Biochemist: What are we starting from, and how does it sit?

Structural biologist: A nanobody against a DUF3791 domain-containing protein from Prevotellaceae.

The target sequence: MEKRHLEKLIRLPLDELKLAFAASCVEGIARKTGKHYSEVYERMSKVGAIENYILKNYDTLHTESNEYVLEDVEEYIQNRERSATC

The starting nanobody: DVQLQASGGGSVQAGGSLRLSCVASQNNFTKMRLGWYRQVPGSQRERVALIKGDKPSYAGSVEGRFTISRDNAKNSIYLQMNNLKPEDSAVYYCRALYLELYWGQGTQVTVSS

In silico complex, binder last:
């Protein structure tokens, strides 16, 4: 992976480790769902999953197993999507 | 908004047991991904146990010694901690994931030999 759109789109003052972790979450969901990473990123951005969940909670999330992190992030996305509809 | 109230901490000798409780003050308790974390000063919080629905999962360091459970009627989760070791000493926090990630205040567990 080169310096990608993802890094440029996340231009907040971020620790390099936090950026790498957020990218790994996008890639993990893309792999799990069979979707292209850009589609996953847009879905996550629509509900603020990167900034308001993944980065905000980095200290507890990055020490967890990959499987549990992806389940947490997917649950967050789904809950936000459901709450945005009637 | 979720409010979480953790209790049950205290001091115990190695080999002893404690039971932690956490009460959530919100509806949708059954939809929440709930769990226990712990933190030693100067370290990051680490996961101890999670429960979604009726399915628990545990950190390897506590598996076989700790049991997480839930009581939906009381909006509560519990952590039964058996065969406690000095390395289990920490502040224990409950947490809930629904629309946001919510943390309770900590309860101190101290295990001495």
């Amino acid at each position: 992976m080169e310096k990608r759109h993802l890094e440029k789109l996340i231009r907040l003052p971020l620790d390099e480790l936090k950026l790498a972790f957020a990218a790994s979450c996008v890639e993990g969901i893309a792999r799990k769902t069979g979707k292209h990473y850009s589609e996953v990123y847009e879905r996550m951005s629509k509900v603020g999953a990167i900034e308001n969940y993944i980065l905000k909670n980095y200290d507890t999330l990055h020490t967890e197993s990959n499987e549990y992190v992806l389940e947490d992030v997917e649950e967050y996305i789904q809950n936000r999507e459901r709450s945005a509809t009637c | 908004d979720v409010q979480l109230q953790a209790s049950g901490g205290g001091s115990v000798q190695a080999g002893g047991s404690l039971r932690l409780s956490c009460v959530a003050s919100q509806n949708n308790f059954t939809k929440m991904r709930l769990g226990w974390y712990r933190q030693v000063p100067g370290s990051q919080r680490e996961r101890v146990a999670l429960i979604k629905g009726d399915k628990p999962s545990y950190a390897g360091s506590v598996e076989g010694r700790f049991t997480i459970s839930r009581d939906n009627a009381k909006n509560s989760i519990y952590l039964q901690m058996n065969n406690l070791k000095p390395e289990d000493s920490a502040v224990y926090y409950c947490r809930a994931l629904y629309l946001e990630l919510y943390w309770g205040q900590g309860t101190q567990v101290t295990v001495s030999s």

Numbering is sequential along each chain, with no antibody scheme. This design has no reliable placement on the target. Structures and binding effects alike are computed rather than measured, and may be mistaken. Each step is compared with the baseline, the best design so far.

Biochemist: Is Arg33→Phe/Leu97→Val, in the binder's CDR1 and CDR3, likely to hurt? Neither has established contacts.

Structural biologist: Yes, predicted binding weakens. The changes swap a charge for an aromatic ring and shorten a hydrophobic side chain, but the binder remains unplaced, so contacts offer no explanation. The start stays the baseline.

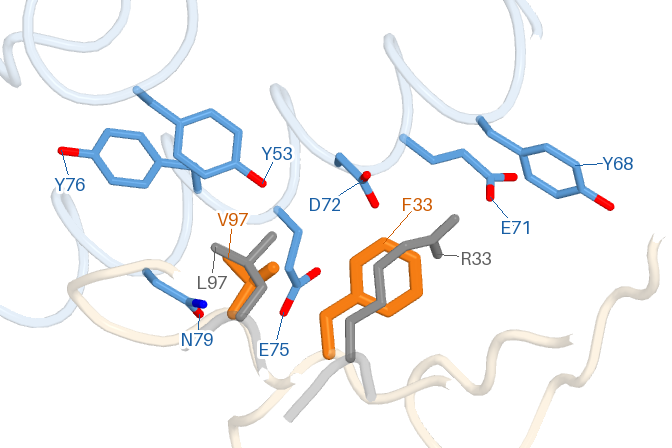
Arg33→Phe/Leu97→Val near target Tyr53, Asp72 and Glu75, with old side chains gray, new ones orange and target residues blue. Each close-up shows one of several predicted models, with close polar atoms joined by dashes; the text counts only contacts that most of the models share.

Biochemist: Arg33→Lys/Ser57→Leu, in CDR1 and CDR2, again without known partners: good idea or bad?

Structural biologist: Good; predicted affinity rises sharply, and this becomes the baseline. The binder now settles, with Lys33 forming a salt bridge to Asp72 on a target helix. Leu57 finds no steady partner. Lysine may fit that acidic site better than arginine's broader head, though the two changes aren't separated.

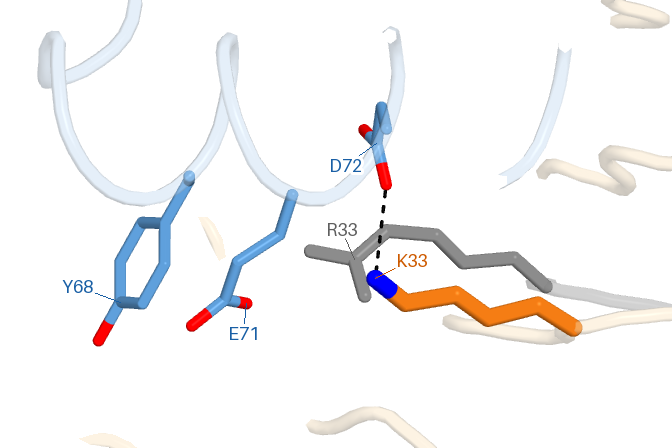
Arg33→Lys beside target Tyr68, Glu71 and Asp72.

Biochemist: In CDR3, Arg95 also pairs with target Asp72, and Leu97 rests against target Tyr53, Asp72 and Glu75. Leu99 lies along target Asn79, Arg80 and Ser83, its backbone hydrogen-bonded to Arg80. Does Arg95→Lys/Leu97→Gly/Leu99→Asp affect binding?

Structural biologist: It seems to: predicted binding falls steeply, and no clear placement survives. Position 95 stays positive, but removing both leucines probably sacrifices considerable packing.

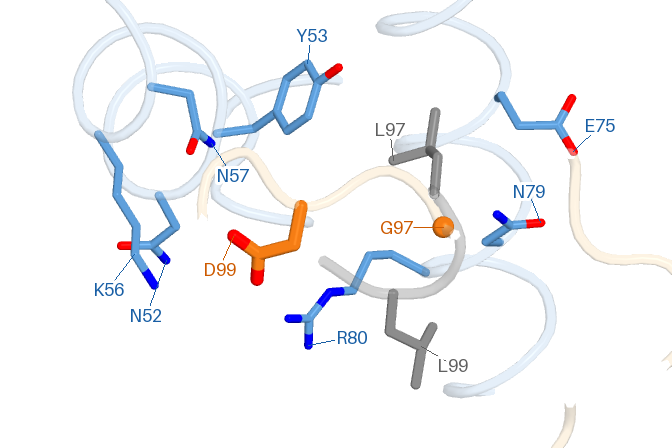
Leu99→Asp/Leu97→Gly laid onto the earlier pose, near target Tyr53, Glu75, Asn79 and Arg80.

Biochemist: Would Leu99→Pro/Leu101→Phe hurt? Leu99 covers the target's Arg80 patch, and Leu101, also in CDR3, meets target Tyr53 and Asn57.

Structural biologist: Yes, badly, by prediction, leaving the docking uncertain. Proline restricts the backbone and lacks an amide hydrogen, while phenylalanine needs more room. Either could disturb the loop's fit.

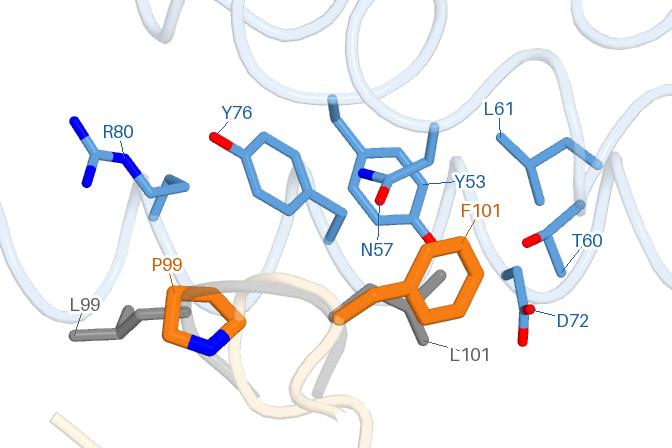
Leu99→Pro/Leu101→Phe near target Tyr53, Asn57, Tyr76 and Arg80.

Biochemist: Lys52 in CDR2 grazes target Glu75, which Leu97 contacts along with target Tyr53 and Asp72. Is Lys52→Tyr/Leu97→Gly a good idea?

Structural biologist: A bad one; modelled binding drops heavily, with no settled interface. Glycine probably leaves a gap and loosens CDR3, while tyrosine removes a positive charge near an acid.

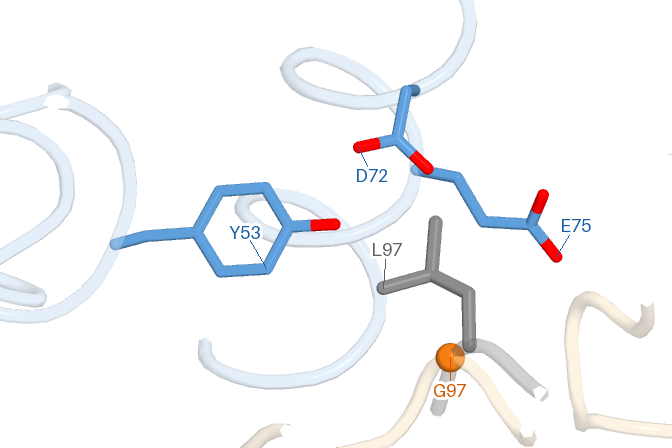
Leu97→Gly beside target Tyr53, Asp72 and Glu75.

Biochemist: Tell me whether Leu97→Phe/Leu99→Pro matters, given those leucines' packing around target Tyr53 and Arg80.

Structural biologist: It appears to: expected binding is far weaker, and the placement becomes unreliable. Both replacements are nonpolar, so shape or backbone geometry may count for more than hydrophobicity alone.

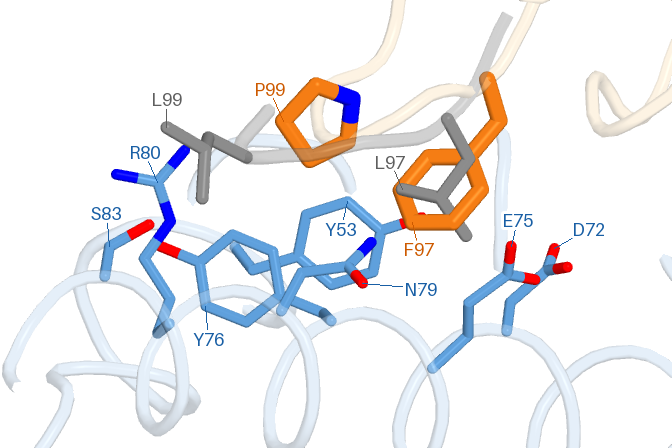
Leu97→Phe/Leu99→Pro near target Tyr53, Glu75, Asn79 and Arg80.

Biochemist: Is Lys33→Arg/Arg95→Lys/Tyr98→Arg likely to harm the interaction? The first two pair with target Asp72. Tyr98, in CDR3, leans on target Asn79 and hydrogen-bonds to it through the backbone.

Structural biologist: Yes, the predicted loss is large, and the binder no longer docks convincingly. Exchanging lysine and arginine preserves charge but alters reach and hydrogen-bond geometry. Losing the tyrosine ring could equally be responsible.

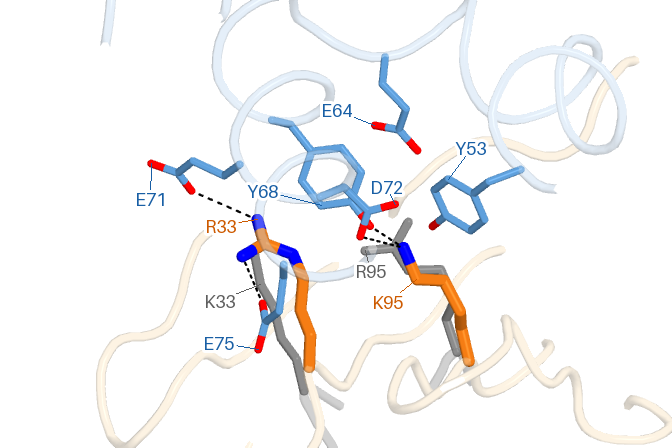
Lys33→Arg/Arg95→Lys near target Tyr68, Glu71, Asp72 and Glu75.

Biochemist: Tyr98→Ile/Leu101→His, where the old residues meet target Asn79 and target Tyr53 and Asn57, respectively: good or bad?

Structural biologist: Bad; computed affinity plunges, and no dependable contacts remain. Branched isoleucine may be a poor substitute for a flat ring, and histidine brings polarity where leucine packs.

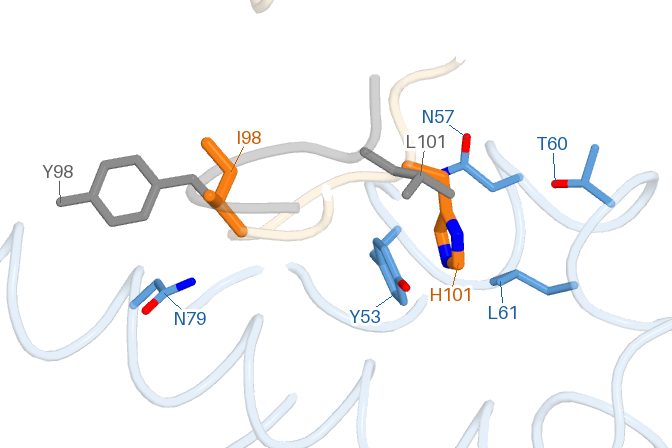
Leu101→His/Tyr98→Ile laid onto the earlier pose, near target Tyr53, Asn57 and Asn79.

Biochemist: Does Tyr98→Asn/Glu100→Trp affect binding? Tyr98 sits against target Asn79, and CDR3's Glu100 forms salt bridges with target Lys56 and Arg80.

Structural biologist: Apparently so: predicted binding is much poorer, without a trustworthy pose. Asparagine offers less packing surface, and tryptophan may crowd the loop.

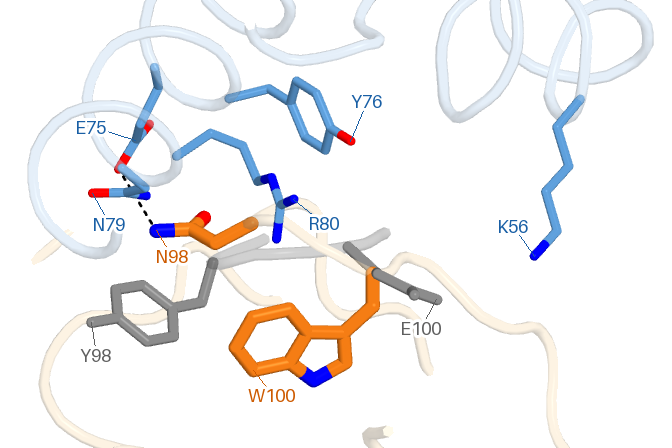
Glu100→Trp/Tyr98→Asn near target Lys56, Tyr76, Asn79 and Arg80.

Biochemist: Would Lys33→Tyr/Arg95→Asn/Glu100→Arg hurt? It replaces two partners of target Asp72 and the partner of target Lys56 and Arg80.

Structural biologist: Yes, predicted binding weakens, though less drastically. The binder adopts a different pose, with Tyr33 against target Thr60, Leu61, Glu64 and Asp72. Asn95 has no stable contact, and Arg100 only brushes target Tyr53. The new packing apparently cannot replace the original arrangement.

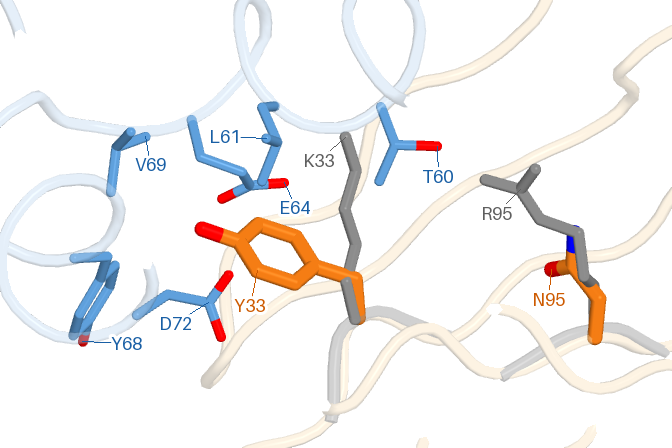
Lys33→Tyr/Arg95→Asn, with the old binder laid onto the new pose, near target Thr60, Leu61, Glu64 and Asp72.

Biochemist: Leu97 and Leu101 both touch target Tyr53, and Tyr98 touches target Asn79. Is Leu97→Asn/Tyr98→Gln/Leu101→Glu wise?

Structural biologist: No; expected binding drops sharply, and the binder's position is unresolved. These polar replacements probably favor water over the surfaces their predecessors cover.

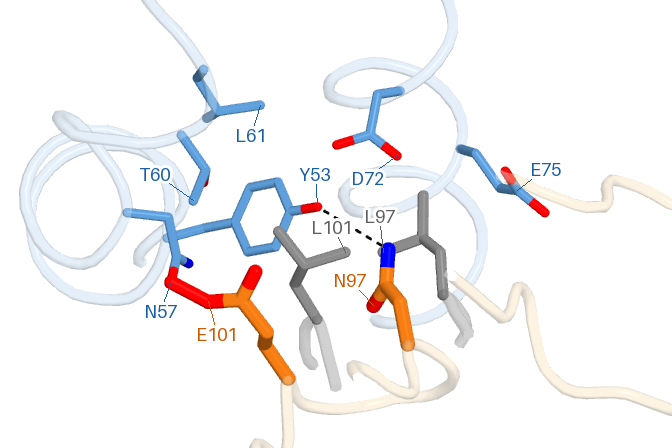
Leu97→Asn/Leu101→Glu near target Tyr53, Asn57, Asp72 and Glu75.

Biochemist: Tell me whether Leu99→Ile/Glu100→Tyr makes a difference. Both contact target Arg80, with Leu99 also reaching target Asn79 and Ser83, and Glu100 target Lys56.

Structural biologist: It seems to: modelled binding weakens greatly, leaving no clear interface. Isoleucine branches nearer the backbone than leucine, and tyrosine adds bulk next door. Either might distort the loop.

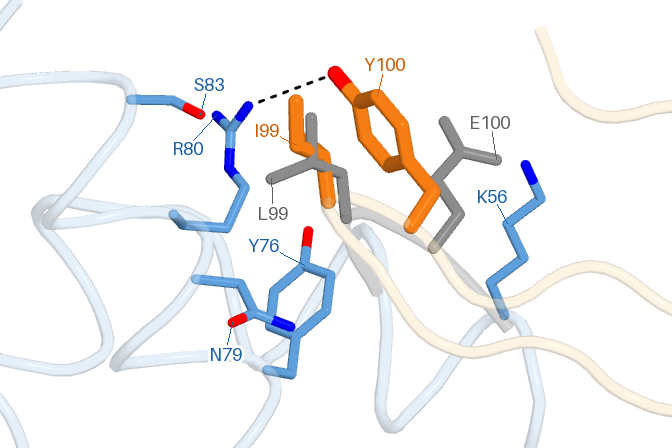
Leu99→Ile/Glu100→Tyr near target Lys56, Asn79, Arg80 and Ser83.

Biochemist: Is Lys33→His/Tyr98→Thr/Glu100→Gln likely to hurt? Their respective target partners are Asp72, Asn79, and Lys56 with Arg80.

Structural biologist: Yes, severely in the prediction, with no convincing docking. Mostly neutral histidine probably pairs poorly with the aspartate, threonine lacks the ring, and glutamine removes another charge. Their shares can't be separated.

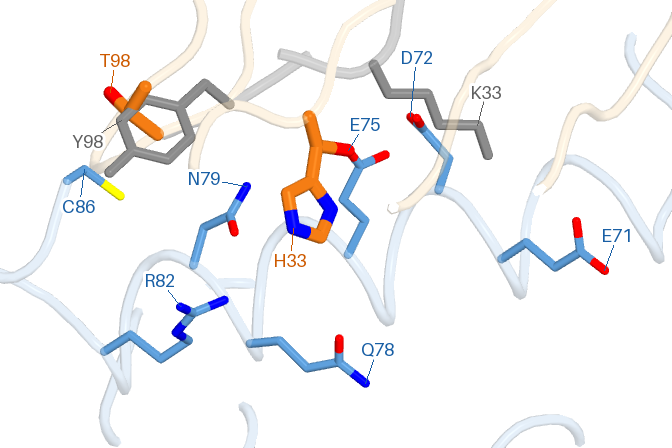
Lys33→His/Tyr98→Thr near target Asp72, Glu75 and Asn79.

Biochemist: Gly53→Asp/Glu100→Gly: good idea or bad? Gly53, in CDR2, has no steady partner, while Glu100 bridges target Lys56 and Arg80.

Structural biologist: Good; predicted affinity rises, and both changes enter the baseline. The binder's Asp53 makes no lasting contact, and Gly100 just grazes target Tyr76. The salt bridges disappear, as does Leu99's backbone hydrogen bond to target Arg80, so contacts don't explain the gain. Glycine may let CDR3 turn more comfortably, but Asp53 could contribute indirectly.

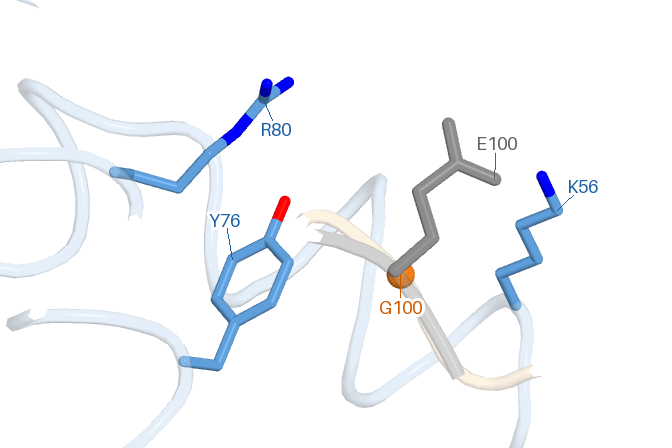
Glu100→Gly near target Lys56, Tyr76 and Arg80.

Biochemist: On that baseline, Arg95 still pairs with target Asp72, and Tyr98 still meets target Asn79. Does Arg95→His/Tyr98→Gln affect binding?

Structural biologist: It appears to: computed binding falls a long way, and the pose becomes doubtful. Histidine lacks arginine's reach and dependable charge, while glutamine probably packs less well than tyrosine.

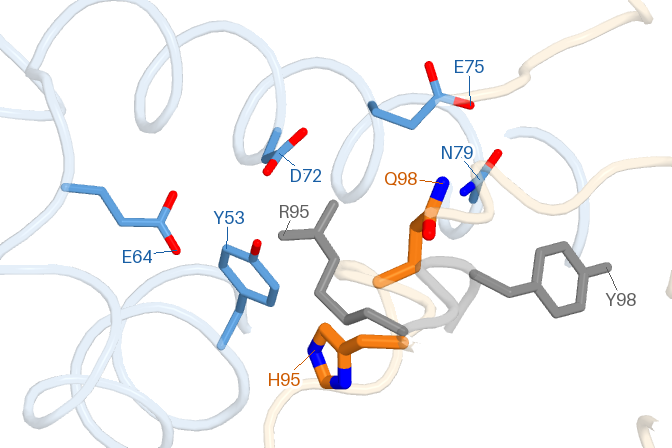
Tyr98→Gln/Arg95→His laid onto the earlier pose, near target Asp72, Glu75 and Asn79.

Biochemist: Would Lys33→Gly/Tyr98→Ser hurt, given Lys33's salt bridge to target Asp72 and Tyr98's contact with target Asn79?

Structural biologist: Yes, the predicted penalty is large, and no firm placement remains. Such small residues presumably replace neither the charge nor the ring's surface.

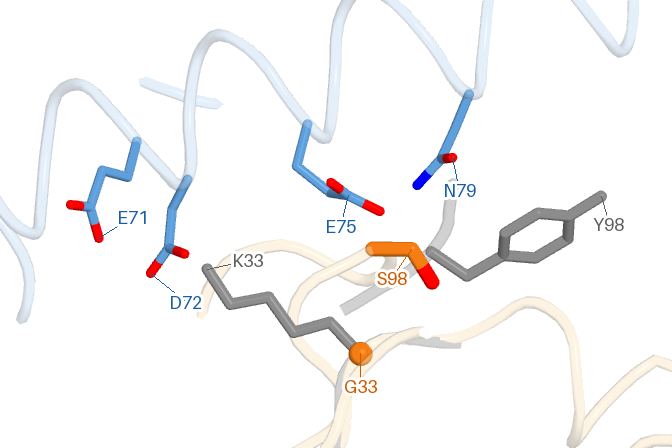
Tyr98→Ser/Lys33→Gly laid onto the earlier pose, near target Asp72, Glu75 and Asn79.

Biochemist: Is Asn28→Asp/Asp54→Thr/Leu57→Thr a good idea? The first is in CDR1, the others in CDR2, and none consistently touches the target.

Structural biologist: It is; predicted binding improves, and all three are kept. The replacements make no steady contacts either, and the binder's framework Arg47 loses a salt bridge to target Asp72. The contacts leave this gain unexplained, though loop shape could be involved.

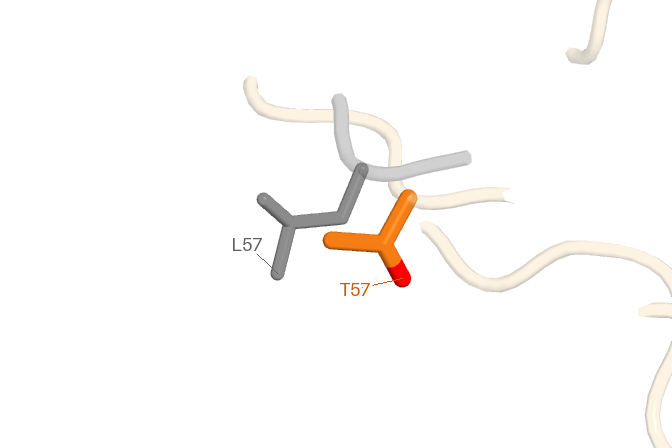
Leu57→Thr, with no target residue close enough to be drawn.

Biochemist: Which design comes out best overall?

Structural biologist: That one, carrying Asn28→Asp/Arg33→Lys/Gly53→Asp/Asp54→Thr/Ser57→Thr/Glu100→Gly relative to the start. Its predicted binding is far better, although confidence in the interface is only moderate.

Its sequence: DVQLQASGGGSVQAGGSLRLSCVASQNDFTKMKLGWYRQVPGSQRERVALIKDTKPTYAGSVEGRFTISRDNAKNSIYLQMNNLKPEDSAVYYCRALYLGLYWGQGTQVTVSS

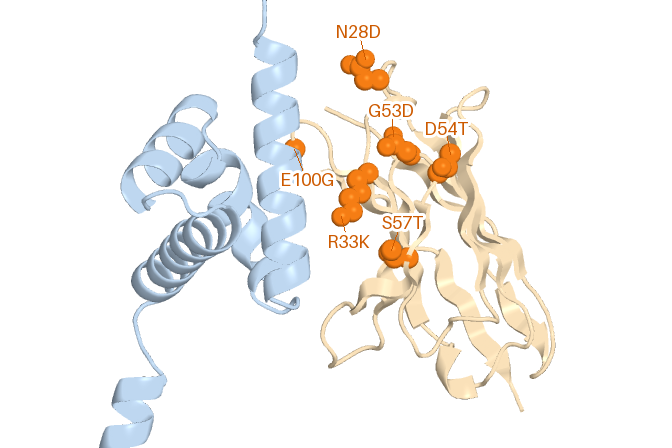
The whole final complex, with the target pale blue, the binder pale orange and side chains differing from the start as orange spheres.

Biochemist: So what does this target want from a binder?

Structural biologist: The predictions favor positive charges facing its acidic helix surface: binder Lys33 and Arg95 at target Asp72, and binder Lys52 at target Glu75.

They also favor closely fitted packing from CDR3. Leu97 meets target Tyr53, Asp72 and Glu75, and Leu101 meets target Asn57. Tyr98 lies on target Asn79, and Leu99 on target Asn79, Arg80 and Ser83. In the final model, backbone hydrogen bonds link Tyr98 to target Asn79 and, once again, Leu99 to target Arg80.

The framework extends the interface. Binder Tyr37 hydrogen-bonds to target Glu64, while Gln44, Arg47 and Trp103 rest on target Thr63, Tyr68 and Thr60, respectively. None of these is varied.

Position 100 accepts glycine, so its salt bridges appear dispensable, whereas the larger replacements occur only in poorer designs. The predictions argue against removing the charges at 33 and 95, replacing the ring at 98, or putting polar residues, glycine or proline in place of the CDR3 leucines. Even conservative swaps deserve caution. Because every step combines changes, these preferences remain inferences.